An aspartate on a helix of the target, a CdiI immunity protein domain-containing protein from Tenacibaculum, stands out in this binding site: in the starting model, the binder meets it with a salt bridge, a backbone hydrogen bond and close packing. The binder is an 84-residue helical miniprotein.

Target sequence: MNDLQSTHPLLFDFFAGYFPDADLDGLTDIQVTEQFITINSNELVQQTFESLTRIDDNAQVLENIVIEANRYFENTNEIQKWVLSLIEVFKKKLS

Starting binder: PPLTLEELIEKLDEIVEEIEEVAPEDSYTQRAIELGKELKEPPSPETLYPALAYVRGVLEEYGMEELEEERREIARELNRLVRQ

The predicted pose of the binder on its target:
Amino acid sequence: MNDLQSTHPLLFDFFAGYFPDADLDGLTDIQVTEQFITINSNELVQQTFESLTRIDDNAQVLENIVIEANRYFENTNEIQKWVLSLIEVFKKKLS
Amino acid sequence: PPLTLEELIEKLDEIVEEIEEVAPEDSYTQRAIELGKELKEPPSPETLYPALAYVRGVLEEYGMEELEEERREIARELNRLVRQ
């Protein structure tokens, strides 16, 4: 339950804080990420982005992320593709 | 009538107080309590979203279903405010 929180607290805040409750209002994950970038400080956004890019293909971290975001993927490759799509949102907004 | 960020923080603080009274003392529960105390003026979504996540974890761990429904209503209102 607490693995992502203790090892990657910024990723916990991003995924657990913003993704499950977004389902209540039908936001896409891209929209959730854009909202996070818009409403948070540049420092927090940059630090979260850096944490995201360090995940690489770590299957345990990817699976913990999915648990906290309340999402489902068939395998870790699909989780990695999803995370990369969110990273692209950060790159676009931060550039 | 729609609630303000300040009113949402007050409602979340009430949930945190209930957790403090009845939930076991452990590091996860203490983290939720600390986040509730860190909600400061001016009210900010930046601090409220993580607090909602930690509170959700405690409420789900200990099966506090009525409080989780209240937490979800706070989250729904926060999403509405942020989108305006």

That aspartate is the target's Asp21, and the binder's fourth helix reaches it through Arg71, Ala75 and Asn79. The binder's third helix lies across a less polar stretch of the target that includes Phe12, Ala16, Gly17, Tyr18, Pro20 and Ile39.

All structures here are computed, as is every verdict on whether binding rises, falls or stays level; nothing is measured. Each mutant is made from the best design so far and compared with it, and every swap refers to a binder position.

## Mutant 1: Y49Q/A75E

The binder's Tyr49 lies against the target's Gly17, Tyr18 and Ile39, while Ala75 rests on Asp21. With Y49Q/A75E under evaluation, the model predicts a looser binder than the starting design.

The mutant cannot be placed reliably on the target. Glutamine gives up a broad aromatic face, and glutamate brings negative charge next to an aspartate. Either could be responsible.

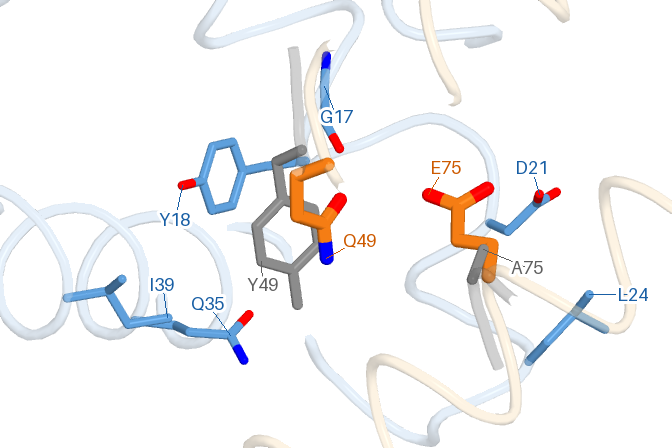
Y49Q/A75E near the target's Gly17, Tyr18, Asp21 and Ile39, with old side chains in gray, new ones in orange and target residues in blue. Here and below, any dashes link polar atoms that lie close in one sampled model; only those that persist from model to model count as bonds in the text.

## Mutant 2: E46M/R56Y

Glu46, on the binder's third helix, contacts the target's Asn40 and Leu44 and hydrogen-bonds to the Ser41 backbone. Arg56, farther along that helix, leans on the target's Pro20. When E46M/R56Y is tried, modelled binding drops.

No dependable arrangement of the complex emerges. Methionine is a poor hydrogen-bond partner, and tyrosine replaces a flexible cation with a rigid ring, but their effects cannot be separated here.

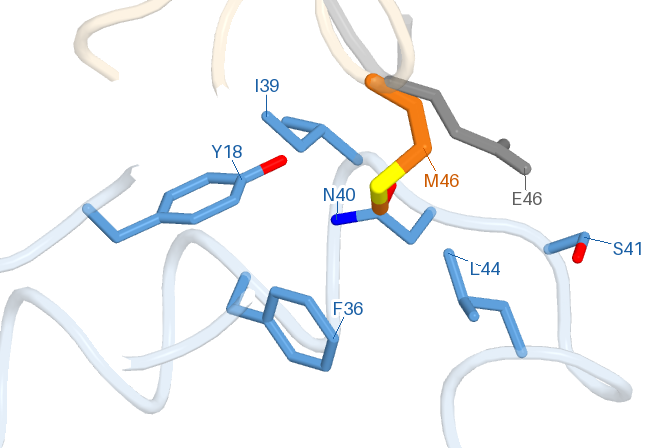
E46M, laid onto the earlier design's pose, near the target's Asn40, Ser41 and Leu44.

## Mutant 3: E46D

This swap shortens the binder's Glu46 by one methylene where it meets the target's Asn40, Ser41 and Leu44. The predicted affinity for E46D marks a decline from the best design so far.

The binding position becomes uncertain. Aspartate keeps the charge but may not reach the Ser41 backbone, although a lone result is weak evidence for that explanation.

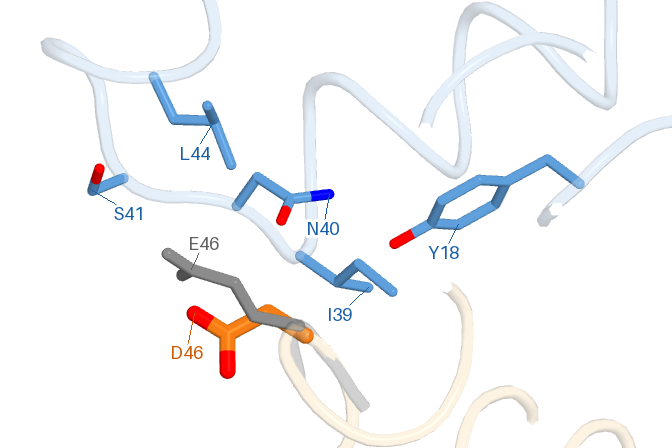
E46D beside the target's Asn40, Ser41 and Leu44.

## Mutant 4: R56L/E61Y

The binder's Arg56 contacts the target's Pro20, whereas Glu61, on the same helix, has no lasting partner on the target. If the binder is edited by R56L/E61Y, it is expected to bind less strongly.

The model does not settle on a complex. Leucine could in principle sit against a proline ring, but it lacks arginine's length and charge. The new tyrosine may also contribute.

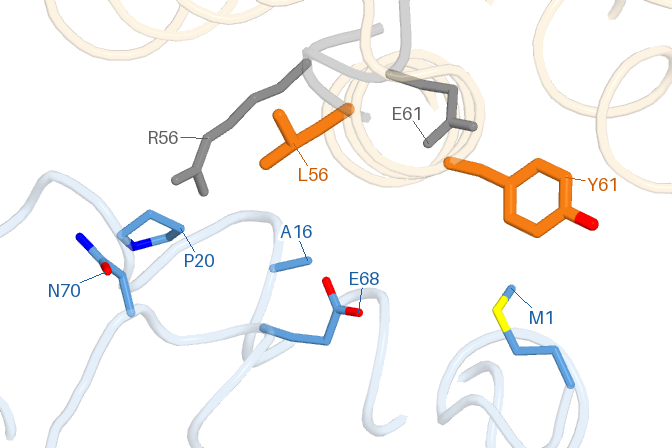
R56L/E61Y with the target's Ala16, Pro20 and Glu68.

## Mutant 5: E46R

Here the charge is reversed at the binder's Glu46, which touches the target's Asn40 and Leu44 and bonds to the Ser41 backbone. The modelled interaction of the E46R mutant loses strength against the best design so far.

Its placement is too doubtful to assign contacts. Arginine is bulkier and donates hydrogen bonds where glutamate accepts them, so it is probably a poor match for this target loop.

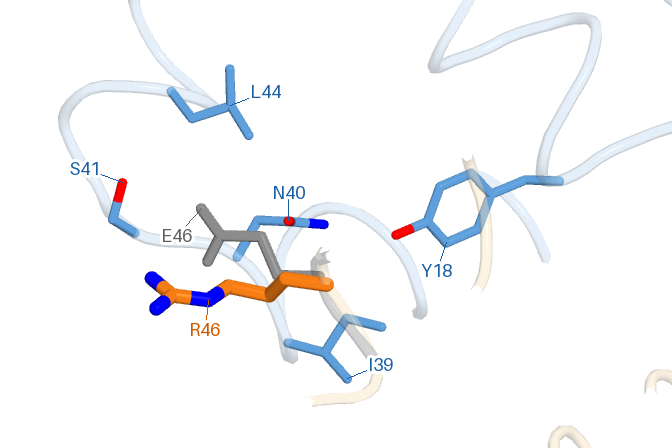
E46R next to the target's Asn40, Ser41 and Leu44.

## Mutant 6: E46S/A53Q

Alongside Glu46, with its contacts to the target's Asn40, Ser41 and Leu44, this mutant changes Ala53, which nestles against the target's Phe12 and Ala16. Should E46S/A53Q be adopted, the target is predicted to be held more weakly.

No convincing docking results. Serine may be too short to replace glutamate, and glutamine may crowd a nonpolar spot where a methyl group fits.

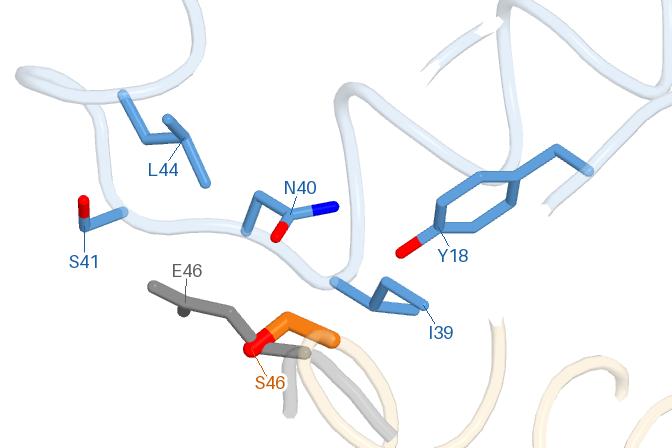
E46S near the target's Asn40, Ser41 and Leu44.

## Mutant 7: P50H

The binder's Pro50 sits in the third helix, against the target's Asp13. Evaluating P50H gives a binder predicted to be looser than the best design so far.

Its orientation on the target is unresolved. Histidine might seem a natural partner for aspartate, but proline is compact and also shapes the helix backbone. The swap could disturb either the fit or that shape.

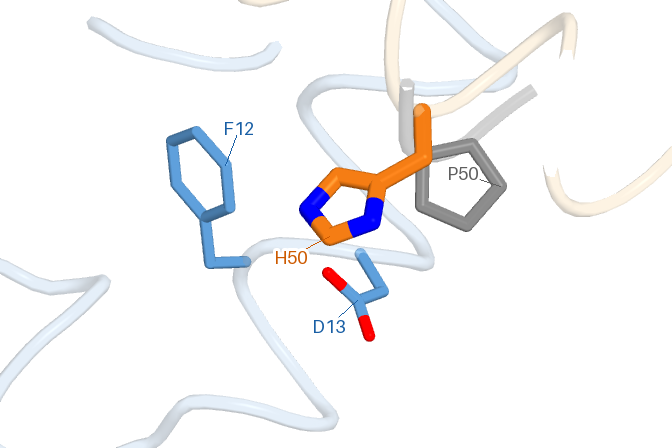
P50H with the target's Phe12 and Asp13.

## Mutant 8: Y49H/R71K

The binder's Tyr49 covers the target's Gly17, Tyr18 and Ile39, and Arg71 forms a salt bridge with Asp21. With Y49H/R71K in place, binding falls, according to the model.

There is no trustworthy structure to inspect. Both swaps look conservative, yet histidine offers less nonpolar surface than tyrosine, and lysine lacks the flat guanidinium group that pairs so well with a carboxylate. Either loss might matter.

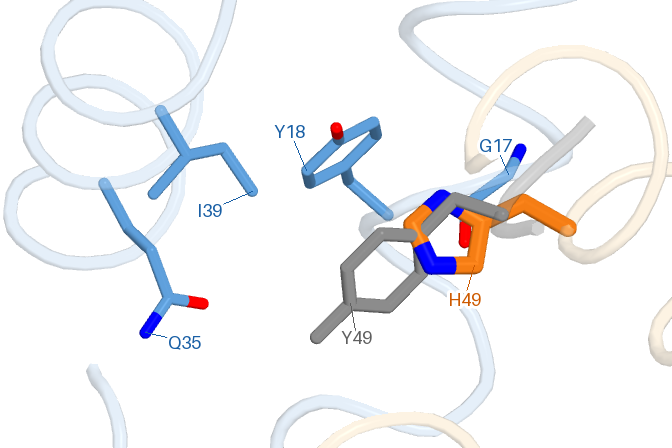
Y49H among the target's Gly17, Tyr18, Gln35 and Ile39.

## Mutant 9: R83Q

Arg83, near the end of the binder's fourth helix, lies against Leu27 in a target loop. The computed affinity for R83Q shows no real departure from the best design so far.

Glutamine only grazes the target's Asp25, Leu27 and Gln35. Since losing both charge and packing costs little, this position seems peripheral. The swap is not kept.

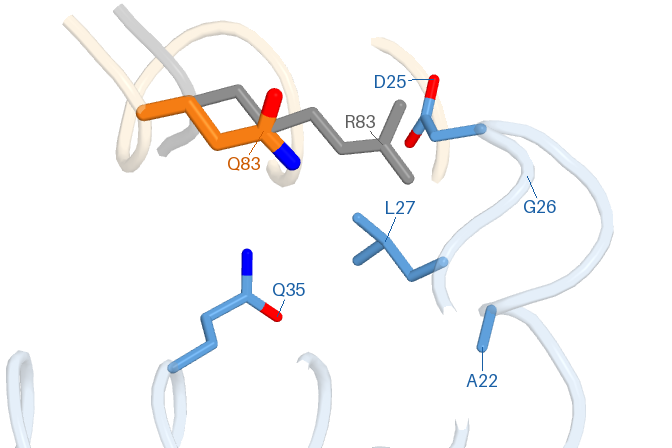
R83Q near the target's Asp25, Leu27 and Gln35.

## Mutant 10: Y28E/E46D

Tyr28, on the binder's second helix, rests on the target's Gln5, while Glu46 engages Asn40, Ser41 and Leu44. A binder edited by Y28E/E46D is predicted to bind about as strongly as the best design so far.

Glu28 just brushes Gln5. Asp46 keeps the Asn40 contact but loses Leu44 and the Ser41 hydrogen bond, and the binder's Ala53 slips off the target's Phe12. E46D fared worse alone, and these contacts do not explain the difference. Glutamate's reach therefore cannot be a strict requirement. Neither swap is kept.

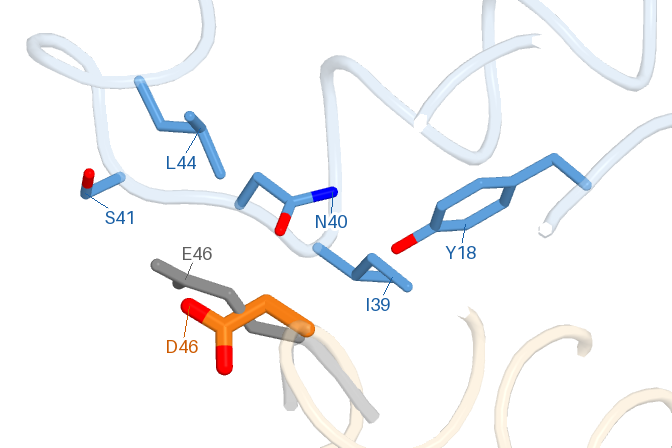
E46D with the target's Ile39, Asn40, Ser41 and Leu44.

## Mutant 11: R56V

The binder's Arg56, which lies over the target's Pro20, becomes a short, branched hydrophobic residue. The interaction made by the R56V mutant is computed to lose strength.

The model is unsure where the binder sits. With no accompanying swap, this result belongs to position 56. Valine probably lacks the reach or charge that suits this spot, and its branching is also less favorable in a helix.

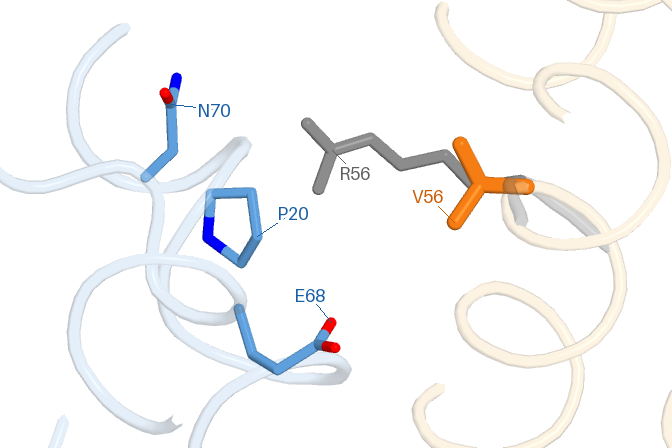
R56V near the target's Pro20, Glu68 and Asn70.

## Mutant 12: Y49H/R56I

Two third-helix residues change together: Tyr49, which meets the target's Gly17, Tyr18 and Ile39, and Arg56, which meets Pro20. Adopting Y49H/R56I would weaken the predicted hold on the target.

A well-defined complex does not appear. Isoleucine resembles the valine just tested, so it is a reasonable suspect, but the smaller ring at position 49 could share the blame.

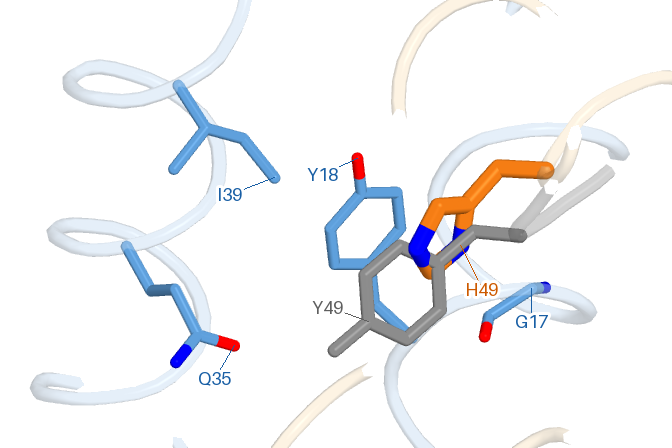
Y49H facing the target's Gly17, Tyr18 and Ile39.

## Mutant 13: R56N/A75H

The binder's Arg56 and Ala75 touch adjacent target residues, Pro20 and Asp21 respectively. This time R56N/A75H is evaluated, and the result is a looser binder in the model.

The docking is again ambiguous. Asparagine is polar but short and uncharged, while histidine adds a ring where only a methyl group lay against Asp21. Lost reach and crowding are both plausible.

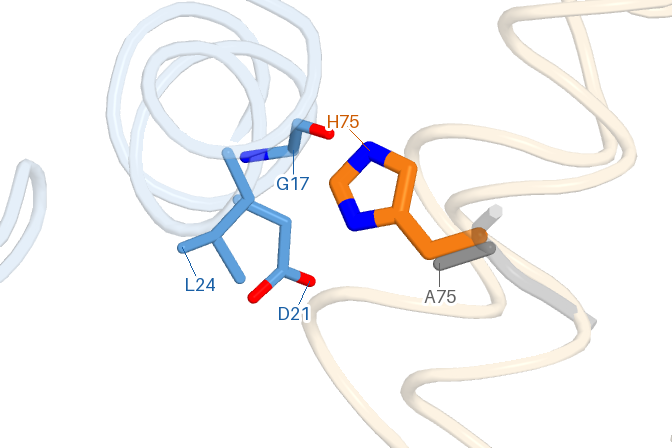
A75H beside the target's Gly17, Asp21 and Leu24.

## Mutant 14: R76I

Arg76, on the binder's fourth helix, lies against the target's Leu24. When R76I is tried, predicted binding holds roughly steady.

Isoleucine keeps that contact, suggesting that a hydrocarbon surface is enough here. Elsewhere, the binder's Tyr28 gains packing with Phe12, Glu46 a hydrogen bond to Ser41, and Arg83 a salt bridge with Asp25, while Val82 leaves the target's Gln35. These shifts bring no clear net benefit, and the starting design remains the best so far.

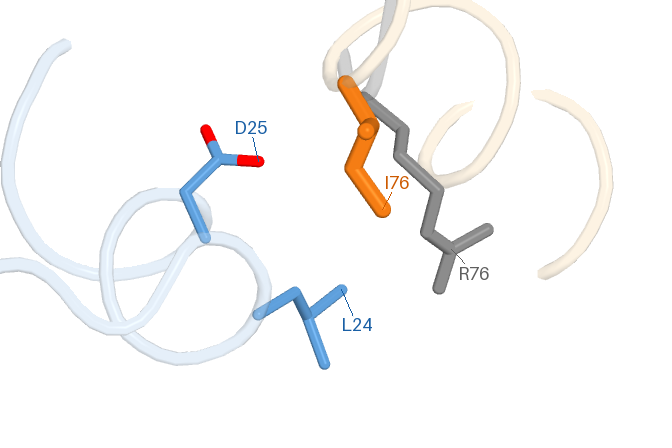
R76I with the target's Leu24 and Asp25.

## Mutant 15: R56K/E77M

The binder's Arg56 contacts the target's Pro20, while Glu77, on the fourth helix, makes no consistent target contact. For R56K/E77M, the predicted affinity is an improvement over the best design so far.

Lys56 only skims Pro20, Met77 has no regular partner, and the binder's Tyr28 now also reaches the target's Phe12. Lysine preserves a long, positive side chain, which may be why it is tolerated, but this mutant alone cannot credit either swap. Both are carried forward.

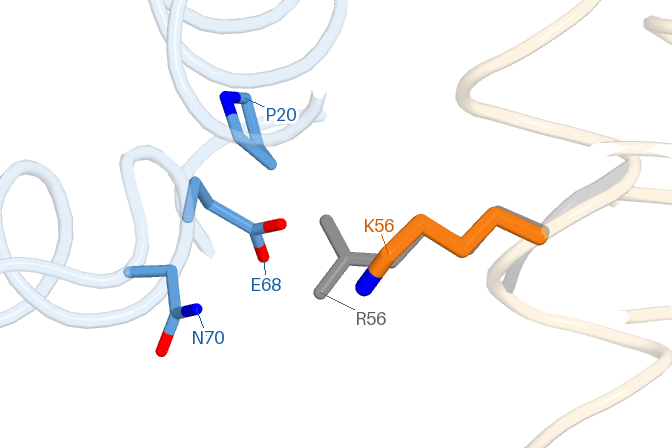
R56K near the target's Pro20, Glu68 and Asn70.

## Mutant 16: K56R

Lys56, in only slight contact with the target's Pro20, reverts to arginine while Met77 stays. If the binder is edited by K56R, it is expected to bind more strongly.

Arg56 now lies on Pro20, hydrogen-bonds to the target's Ala16 backbone and forms a salt bridge with Asp21. Its guanidinium group can serve several partners at once, which likely explains its advantage over lysine.

This mutant becomes the best design so far. It differs from the start only by E77M, so that swap is itself a predicted gain, presumably an indirect one.

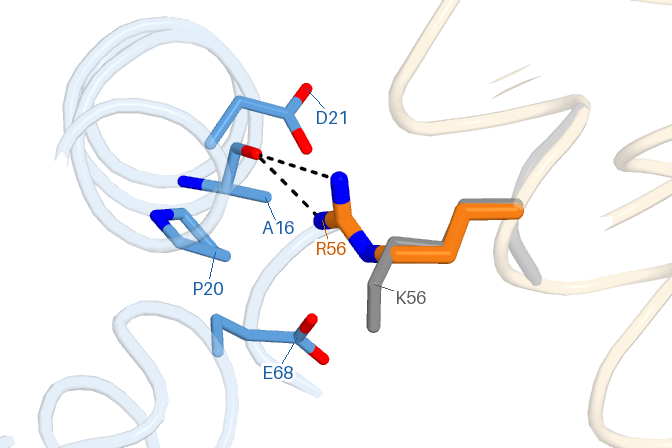
K56R with the target's Ala16, Pro20 and Asp21.

## Mutant 17: I9V/E17R

The binder's Ile9 and Glu17 belong to its first helix, and neither maintains contact with the target. The modelled interaction of the I9V/E17R mutant gains a great deal of strength over the best design so far.

Val9 and Arg17 have no stable target partners either, so contacts do not explain the gain. Valine might adjust packing within the binder, and arginine might alter charge interactions along the helix. Their contributions are not separated, and both are carried forward.

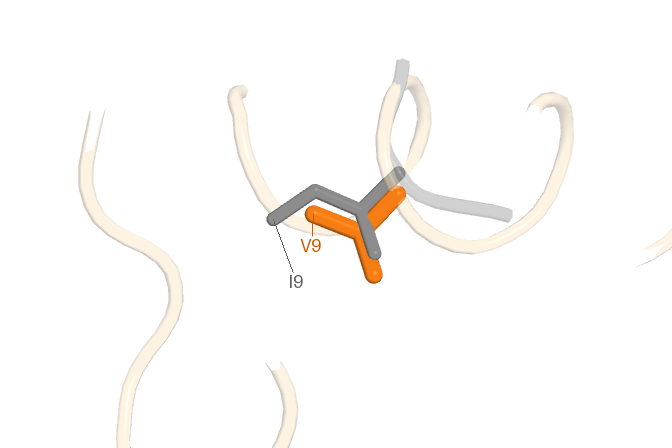
I9V, with no target residue close enough to be drawn.

## Mutant 18: E21K/E60L

The binder's Glu21, on the first helix, and Glu60, on the third, both lack persistent target contacts. Should E21K/E60L be adopted, the target is predicted to be held far more weakly.

Neither new residue engages the target. However, the binder's Arg56 loses its bonds to the target's Ala16 backbone and Asp21, and Tyr49 loses Gly17. One or both glutamates may help position these interface residues. Making the binder more positive is not a general recipe, even against an acidic target, and the swaps are dropped.

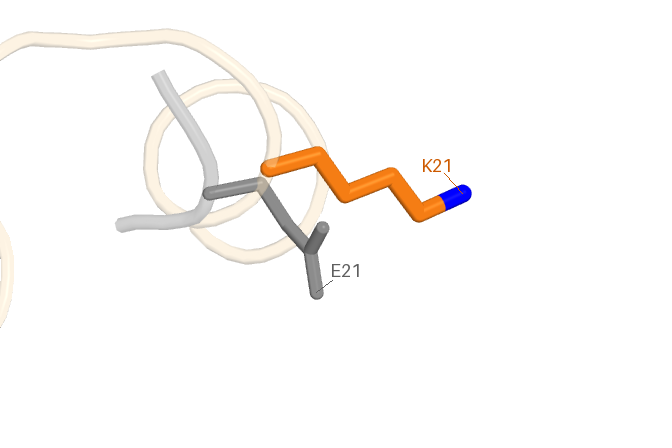
E21K, with no target residue near enough to appear.

## Mutant 19: P50A/A53S

The binder's Pro50 rests on the target's Asp13, and Ala53 on Phe12 and Ala16. With P50A/A53S under evaluation, the model predicts a much looser binder than the best design so far.

The complex can no longer be modelled with confidence. Alanine removes proline's ring and backbone constraint, while serine puts a hydroxyl against a nonpolar surface. Small size alone is apparently not enough for this pair, and neither swap is kept.

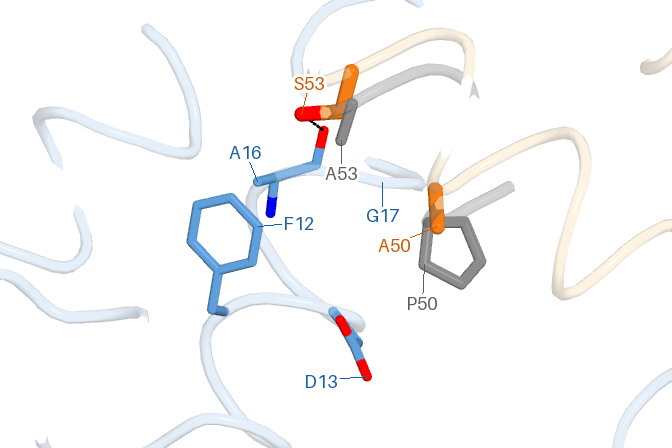
P50A/A53S against the target's Phe12, Asp13, Ala16 and Gly17.

## The overall best design

Mutant 17 is the best overall, carrying I9V/E17R/E77M relative to the start. Its predicted binding is far better, and its interface is modelled with confidence, although none of the three new side chains steadily touches the target.

Final sequence: PPLTLEELVEKLDEIVREIEEVAPEDSYTQRAIELGKELKEPPSPETLYPALAYVRGVLEEYGMEELEEERREIARMLNRLVRQ

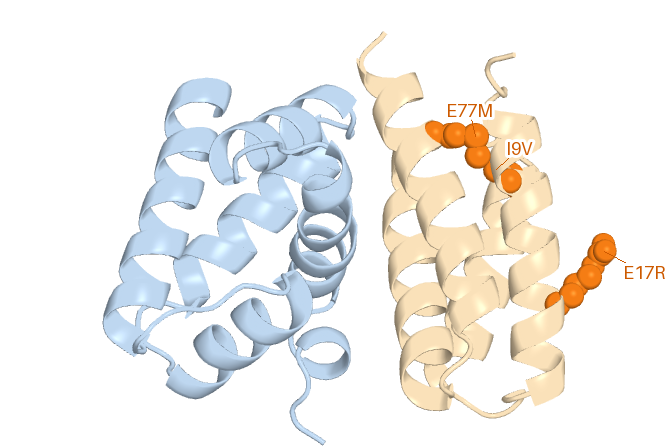
The whole final complex, with the target in pale blue, the binder in pale orange and the side chains that differ from the start as orange spheres.

## What this target wants from a binder

The predictions favor arginine at binder position 56, where it can span the target's Ala16, Pro20 and Asp21. Lysine is second best, and every mutant with an uncharged residue there fares worse. The best design also surrounds Asp21 with Arg71, a small Ala75 and Asn79, which hydrogen-bonds to its backbone and to the target's Asp25.

Along the binder's third helix, the predictions favor keeping a large aromatic Tyr49 over the target's Gly17, Tyr18 and Ile39, with a hydrogen bond to Gln35. They also favor a compact Pro50 against Asp13 and a small, nonpolar Ala53 against Phe12 and Ala16, though positions 49, 53, 71 and 75 are changed only in paired swaps. The binder's Tyr54, never varied, joins Tyr28 against the target's Gln5 and Phe12. Glutamate is the safest choice at position 46, facing the target's Asn40–Ser41 loop, with aspartate tolerated in only one pairing.

Binder positions 76 and 83 appear more forgiving. The modelled results argue against adding bulk or polarity at the small contact residues, shortening Arg56, or replacing the binder's Glu21 and Glu60 together with lysine and leucine. They favor preserving the existing contact residues while testing swaps away from the interface, which can move predicted binding sharply in either direction.